# Side-chain swaps in a nanobody against a DUF4911 protein

The target is a DUF4911 domain-containing protein from Bacillota.

Target sequence: MTDMIRIRVNSQDINYINRIMEGYEHLGVVTTVNKEEGVLAIRVTPDTRREVETILNHLPVSFQFV

Starting nanobody, numbered sequentially rather than by an antibody scheme: QVQLVESGGGVVQPGRSLRLSCAASGSVSNIIFMGWYRQAPGKQRELVASIDIPFGRTNYADSVKGRFTISRDNSKNTMYLQMNSLKPEDTAVYYCYALAPYRDSSGRHKVPIYWGQGTQVTVSS

All structures and binding effects here are computed, not measured, and may be mistaken.

## 1. p.Ile32Gln

Binder Ile32, in CDR1, rests against the target's loop residue Tyr24. For predicted binding, p.Ile32Gln is beneficial, and this mutant becomes the template.

Gln32 hydrogen-bonds to Tyr24, while neighbouring Phe33 trades target Ile55 for Pro60. A slim, polar side chain probably suits the tyrosine, whose hydroxyl offers a bond that isoleucine cannot accept.

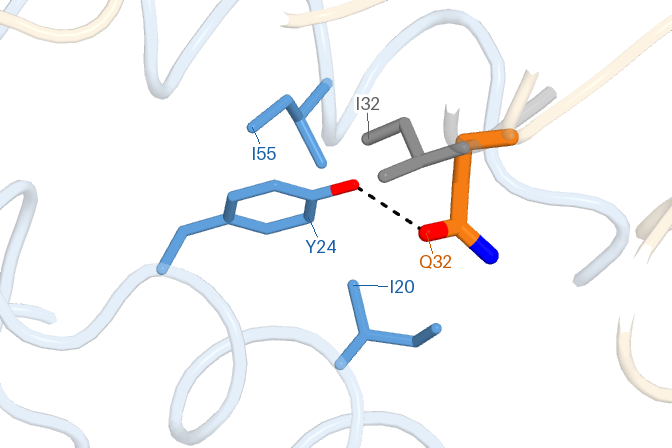
The p.Ile32Gln swap near target Ile20, Tyr24 and Ile55, with the old side chain gray, the new one orange and target residues blue. Here and below, any dashes link polar atoms that lie close in one sampled model; the text goes by what most predictions agree on, which may be fewer bonds.

## 2. p.Pro112Glu

Binder Pro112, in CDR3, has no lasting contact with the target. The predicted consequence of p.Pro112Glu is weakened binding, so the template stays.

Glu112 makes no lasting contact either, but other contacts reshuffle, and binder Phe33 loses target His58. Proline's rigid ring may help shape CDR3.

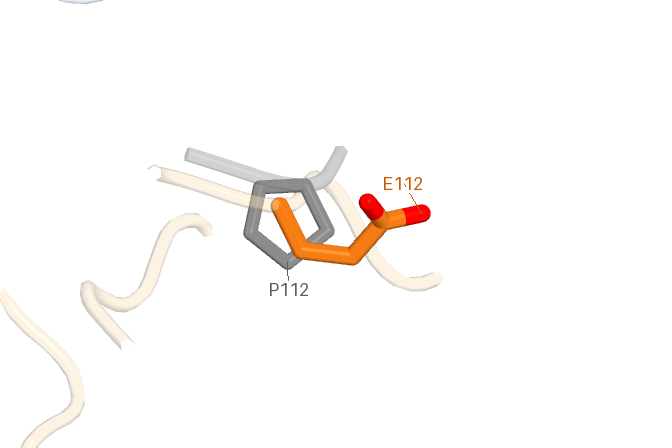
The p.Pro112Glu swap, with no target residue close enough to draw.

## 3. p.Gln32Trp

The template's Gln32 hydrogen-bonds to target Tyr24. With p.Gln32Trp, the binder's modelled hold loosens sharply, and glutamine is kept.

Trp32 still bonds to Tyr24 and also reaches target Leu27 and Ile55, but binder Phe33 loses target Ile20, His58 and Pro60. The bulky indole seems to gain its contacts at its neighbour's expense.

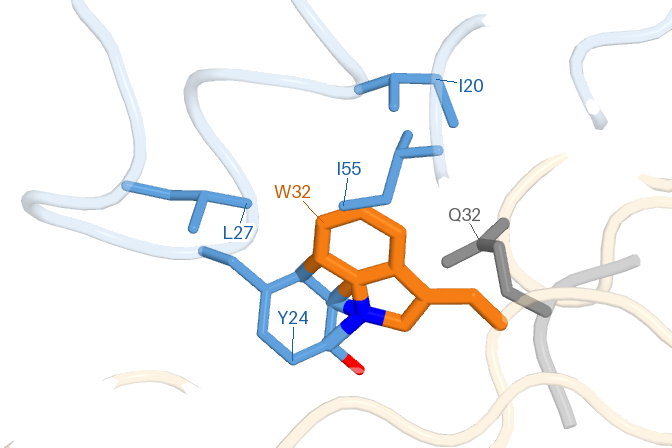
The p.Gln32Trp swap with target Ile20, Tyr24, Leu27 and Ile55.

## 4. p.Phe55Val

Binder Phe55, in CDR2, leans on Ile20 in a target helix. For binding to the target, p.Phe55Val is predicted to be beneficial, and it joins the template.

Val55 has no persistent target contact, but binder Arg57 gains a hydrogen bond to the backbone of target Pro60. Removing the ring may let CDR2 settle closer, although that bond also appears in the less favorable mutant 2.

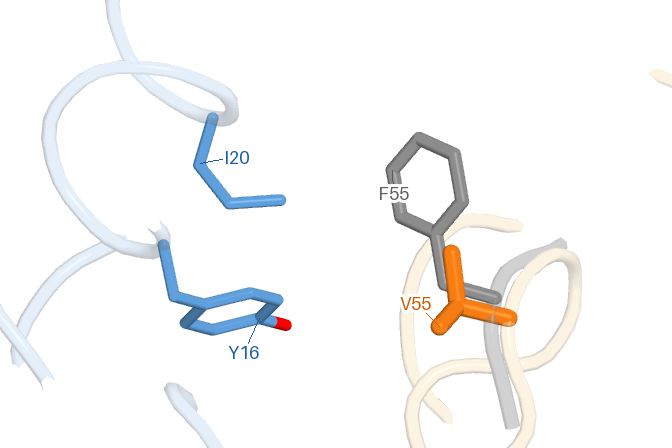
The p.Phe55Val swap with target Tyr16 and Ile20.

## 5. p.Leu99Gly

Binder Leu99, in CDR3, lies against Thr54 and His58, a helical turn apart on the target. The computed consequence of p.Leu99Gly is greatly weakened binding, so leucine stays.

The mutant has no reliable placement on the target. Glycine probably removes a well-fitted hydrophobic contact and makes the loop more flexible.

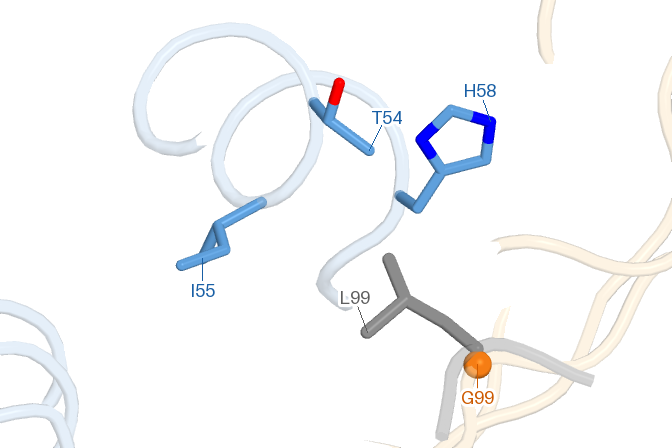
The p.Leu99Gly swap with target Thr54, Ile55 and His58.

## 6. p.Arg57Phe

Binder Arg57, in CDR2, forms a salt bridge with target Asp13, touches Tyr16 and Pro60, and hydrogen-bonds to the Pro60 backbone. With p.Arg57Phe, the predicted hold loosens greatly, and the template is unchanged.

Phe57 still touches Tyr16 and Pro60 but makes neither polar interaction, and binder Phe33 loses target Ile20. Nonpolar contact apparently cannot replace arginine's charged, hydrogen-donating tip.

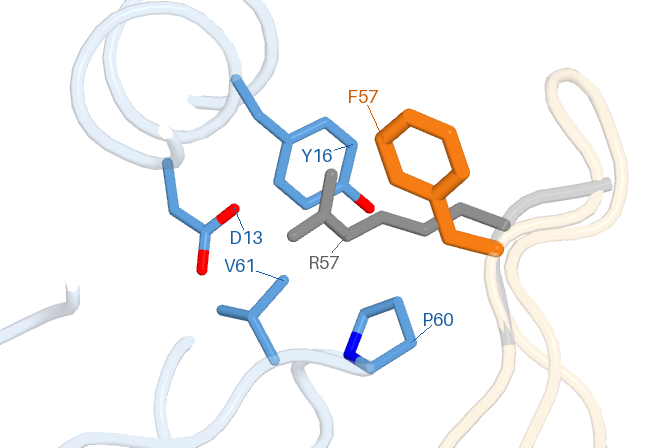
The p.Arg57Phe swap with target Asp13, Tyr16, Pro60 and Val61.

## 7. p.Pro101Tyr and p.Ile113Glu

In the binder's CDR3, Pro101 touches target Tyr24, while Ile113 meets target Thr54 and His58. For modelled binding, the two swaps together are very harmful, and neither is carried forward.

Tyr101 touches Tyr24 and hydrogen-bonds to target Glu25, and Glu113 touches Thr54 and bonds to His58. However, the binder shifts: its Gln32 loses the Tyr24 bond, and its Phe33 loses target Ile20 and Leu59. That displacement may outweigh the new bonds, but neither swap can be blamed alone.

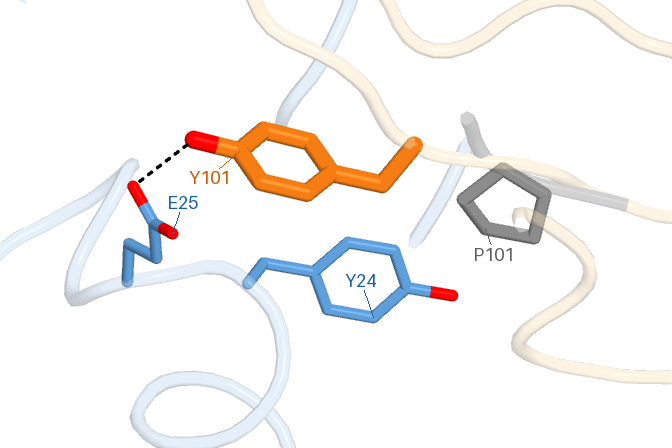
The p.Pro101Tyr swap with target Tyr24 and Glu25.

## 8. p.Lys110Arg

Binder Lys110, in CDR3, only grazes target Glu51. The expected consequence of p.Lys110Arg is essentially preserved binding, and the template keeps lysine.

Arg110 forms a salt bridge with Glu51. Such a pair may add little at the edge of an interface, where water competes for both charges.

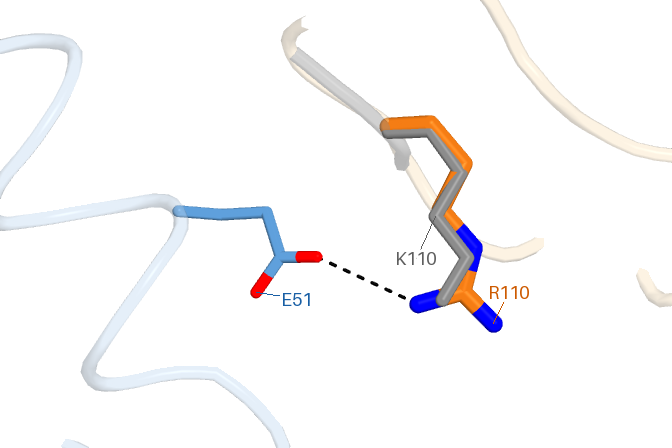
The p.Lys110Arg swap with target Glu51.

## 9. p.Asp52Leu

Binder Asp52, in CDR2, sits against the target's helical Tyr16 and hydrogen-bonds to it. With p.Asp52Leu, the computed hold loosens drastically, so aspartate remains.

No trustworthy binding arrangement emerges. Leucine branches like aspartate but cannot accept a hydrogen bond, which suggests that polarity matters here.

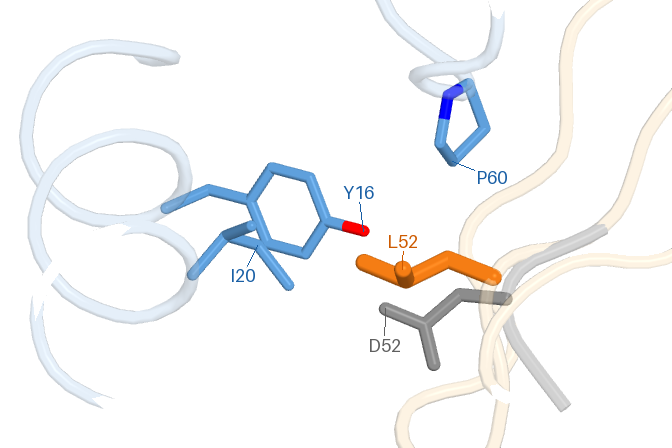
The p.Asp52Leu mutant laid onto the template's pose, with target Tyr16, Ile20 and Pro60.

## 10. p.Arg103Gly

Binder Arg103, in CDR3, forms a salt bridge with the target's loop residue Glu25. For predicted binding, p.Arg103Gly is harmful, and it is dropped.

Gly103 makes no sustained contact. The lost charge pair is a likely cause, though added loop flexibility could contribute.

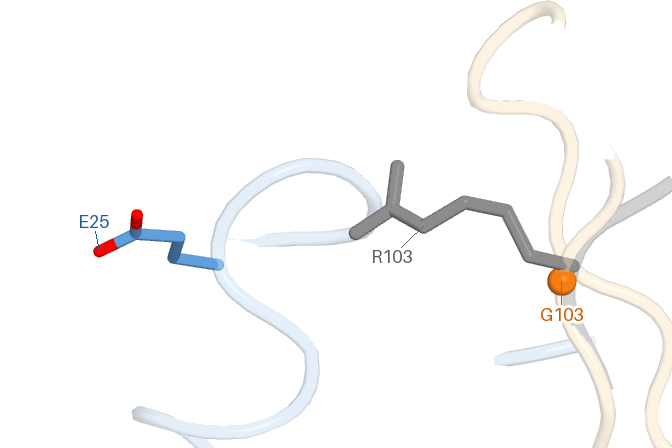
The p.Arg103Gly swap with target Glu25.

## 11. p.Asp52Phe

The template's Asp52 both touches and hydrogen-bonds to target Tyr16. The modelled consequence of p.Asp52Phe is severely weakened binding, and the template stands.

As with leucine, the binder cannot be placed with confidence. A ring could in principle stack on Tyr16, but both swaps point to a need for a small hydrogen-bond acceptor.

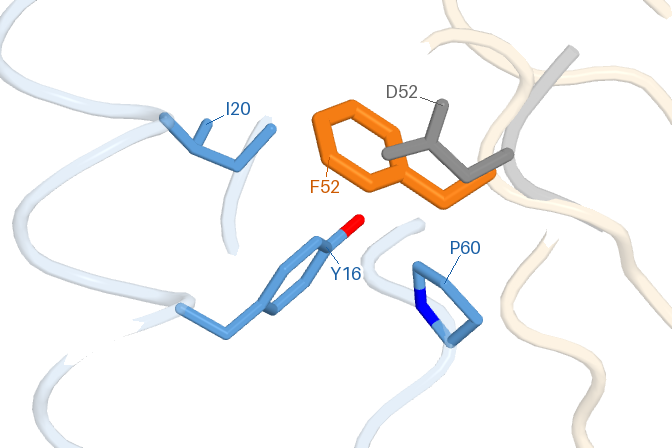
The p.Asp52Phe mutant laid onto the template's pose, with target Tyr16, Ile20 and Pro60.

## 12. p.Asn30Ile and p.Pro101Tyr

Binder Asn30, in CDR1, has no regular target contact, while binder Pro101 touches target Tyr24. With p.Asn30Ile and p.Pro101Tyr, the predicted hold loosens markedly, and both are set aside.

Ile30 also stays clear of the target, and Tyr101 touches Tyr24 and bonds to its backbone. Binder Gln32 again loses its Tyr24 bond, and Phe33 loses target His58. These losses may explain the result, but the swaps' effects cannot be separated.

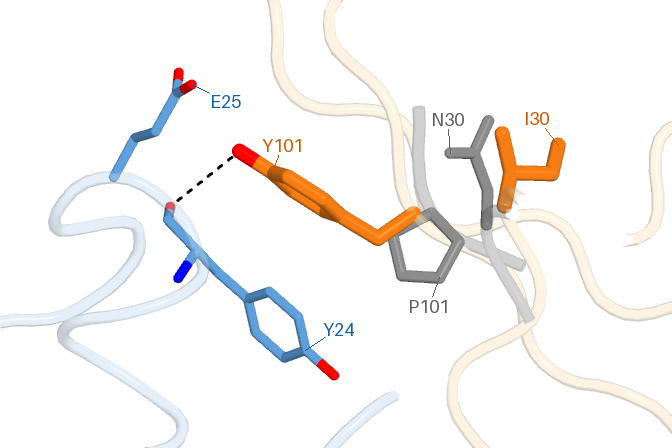
The p.Pro101Tyr and p.Asn30Ile swaps with target Tyr24 and Glu25.

## 13. p.Phe33Met

Binder Phe33, in CDR1, nestles among target Ile20, His58, Leu59 and Pro60. For computed binding, p.Phe33Met is very harmful, so phenylalanine stays.

The modelled complex becomes too uncertain to assign contacts. Methionine is hydrophobic too, but its flexible chain probably cannot fill this largely nonpolar patch as a flat ring does.

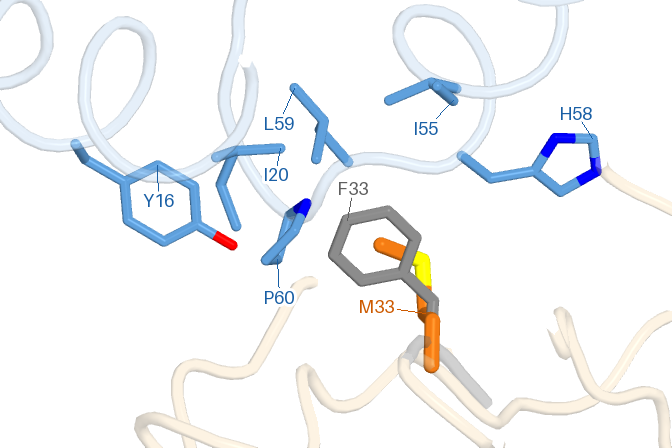
The p.Phe33Met swap with target Tyr16, Ile20, Ile55, His58, Leu59 and Pro60.

## 14. p.Leu99Tyr

The template's Leu99 rests on target Thr54 and His58. The predicted consequence of p.Leu99Tyr is much weaker binding, and the swap is discarded.

Again no dependable pose appears. Tyrosine may crowd the helix where glycine leaves a gap, suggesting that a medium-sized aliphatic side chain fits best.

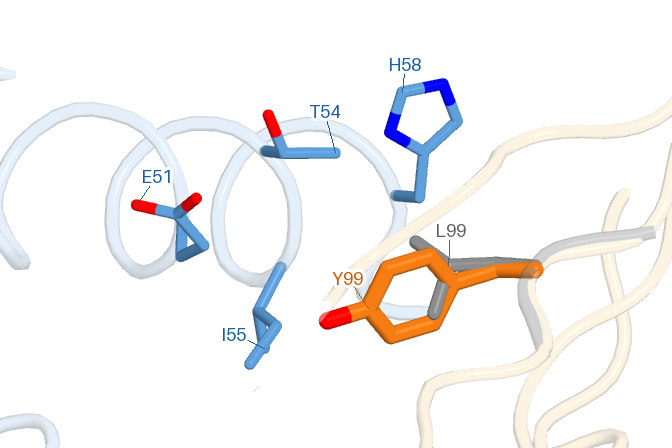
The p.Leu99Tyr mutant laid onto the template's pose, with target Glu51, Thr54, Ile55 and His58.

## 15. p.Thr58Val

Binder Thr58, in CDR2, just brushes target Pro60. With p.Thr58Val, the modelled hold is about unchanged, and the template keeps threonine.

Val58 touches Pro60 just as lightly. The two side chains have similar shapes, and the hydroxyl seems to contribute little.

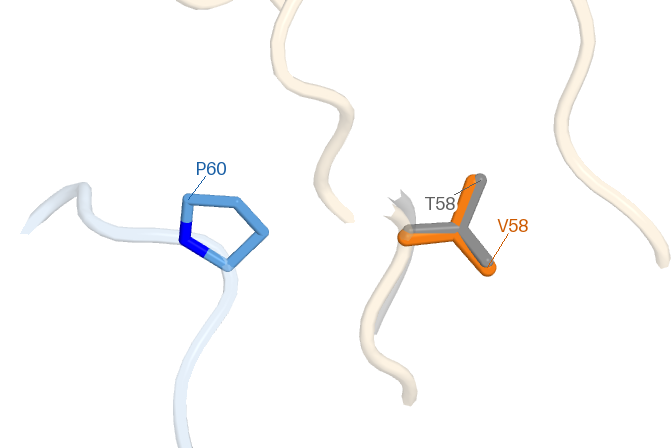
The p.Thr58Val swap with target Pro60.

## 16. p.Arg57Met

The template's Arg57 pairs with target Asp13, touches Tyr16 and Pro60, and bonds to the Pro60 backbone. For predicted binding, p.Arg57Met is harmful, so arginine is retained.

Met57 keeps only the nonpolar contacts, and a new bond from binder His109 to the target's Glu25 backbone does not compensate. Methionine may mimic arginine's flexible stem better than phenylalanine does, which would explain the smaller penalty, but both lack its charge.

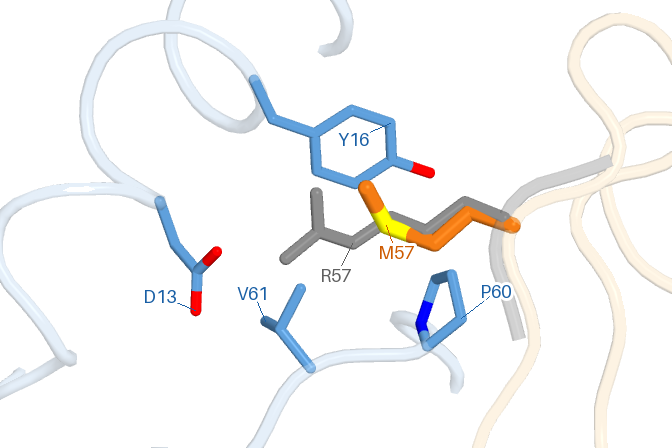
The p.Arg57Met swap with target Asp13, Tyr16, Pro60 and Val61.

## 17. p.Tyr97Ser and p.Pro101Tyr

In the binder's CDR3, Tyr97 touches target His58 and Pro101 touches target Tyr24. The predicted consequence of p.Tyr97Ser with p.Pro101Tyr is strengthened binding, and both enter the template.

Ser97 makes no lasting contact, while Tyr101 lies against Tyr24. Binder Asp52 gains target Pro60, and binder His109 loses Tyr24. Unlike in mutants 7 and 12, Gln32 keeps its hydrogen bond. The smaller serine may give CDR3 room to accommodate Tyr101, but neither swap is tested alone.

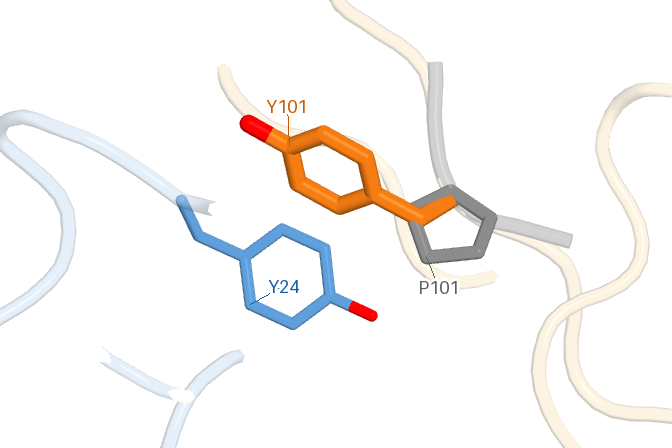
The p.Pro101Tyr swap with target Tyr24.

## The final design

The best design carries p.Ile32Gln, p.Phe55Val, p.Tyr97Ser and p.Pro101Tyr. It is predicted to bind far better than the starting nanobody, with moderate confidence in the modelled interface.

Final sequence: QVQLVESGGGVVQPGRSLRLSCAASGSVSNIQFMGWYRQAPGKQRELVASIDIPVGRTNYADSVKGRFTISRDNSKNTMYLQMNSLKPEDTAVYYCSALAYYRDSSGRHKVPIYWGQGTQVTVSS

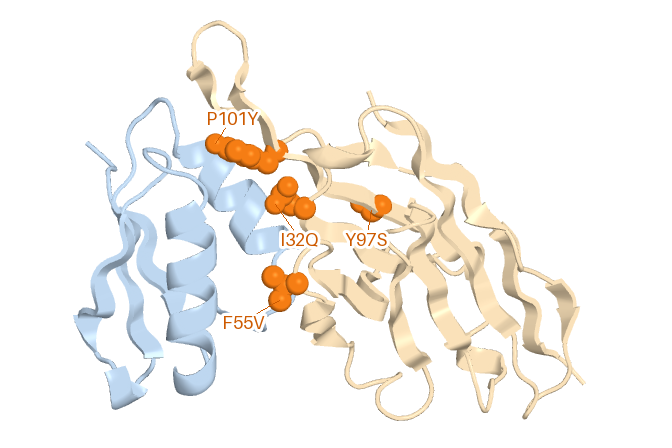
The whole final complex, with the target pale blue, the binder pale orange and side chains that differ from the start as orange spheres.

## What this target wants from a binder

The predictions favor an aromatic ring at binder position 33, against target Ile20, His58, Leu59 and Pro60, and a medium-sized aliphatic residue at 99, against target Thr54 and His58. Binder Val111 and Ile113 extend the nonpolar contact along that helix.

They also favor specific polar partners: binder Asp52 for target Tyr16, Arg57 for target Asp13 and the Pro60 backbone, Gln32 for target Tyr24, and Arg103 for target Glu25. Valine is preferred to phenylalanine at binder position 55, and proline to glutamate at 112. Binder Tyr101 is favored only alongside Ser97 among the pairings tried, while conservative swaps at 58 and 110 matter little.

The predictions argue against hydrophobic replacements at binder positions 52 and 57, extra bulk at 32 or 99, and glycine at 99 or 103. Above all, they disfavor new contacts that come at the expense of those made by the binder's Gln32 and Phe33.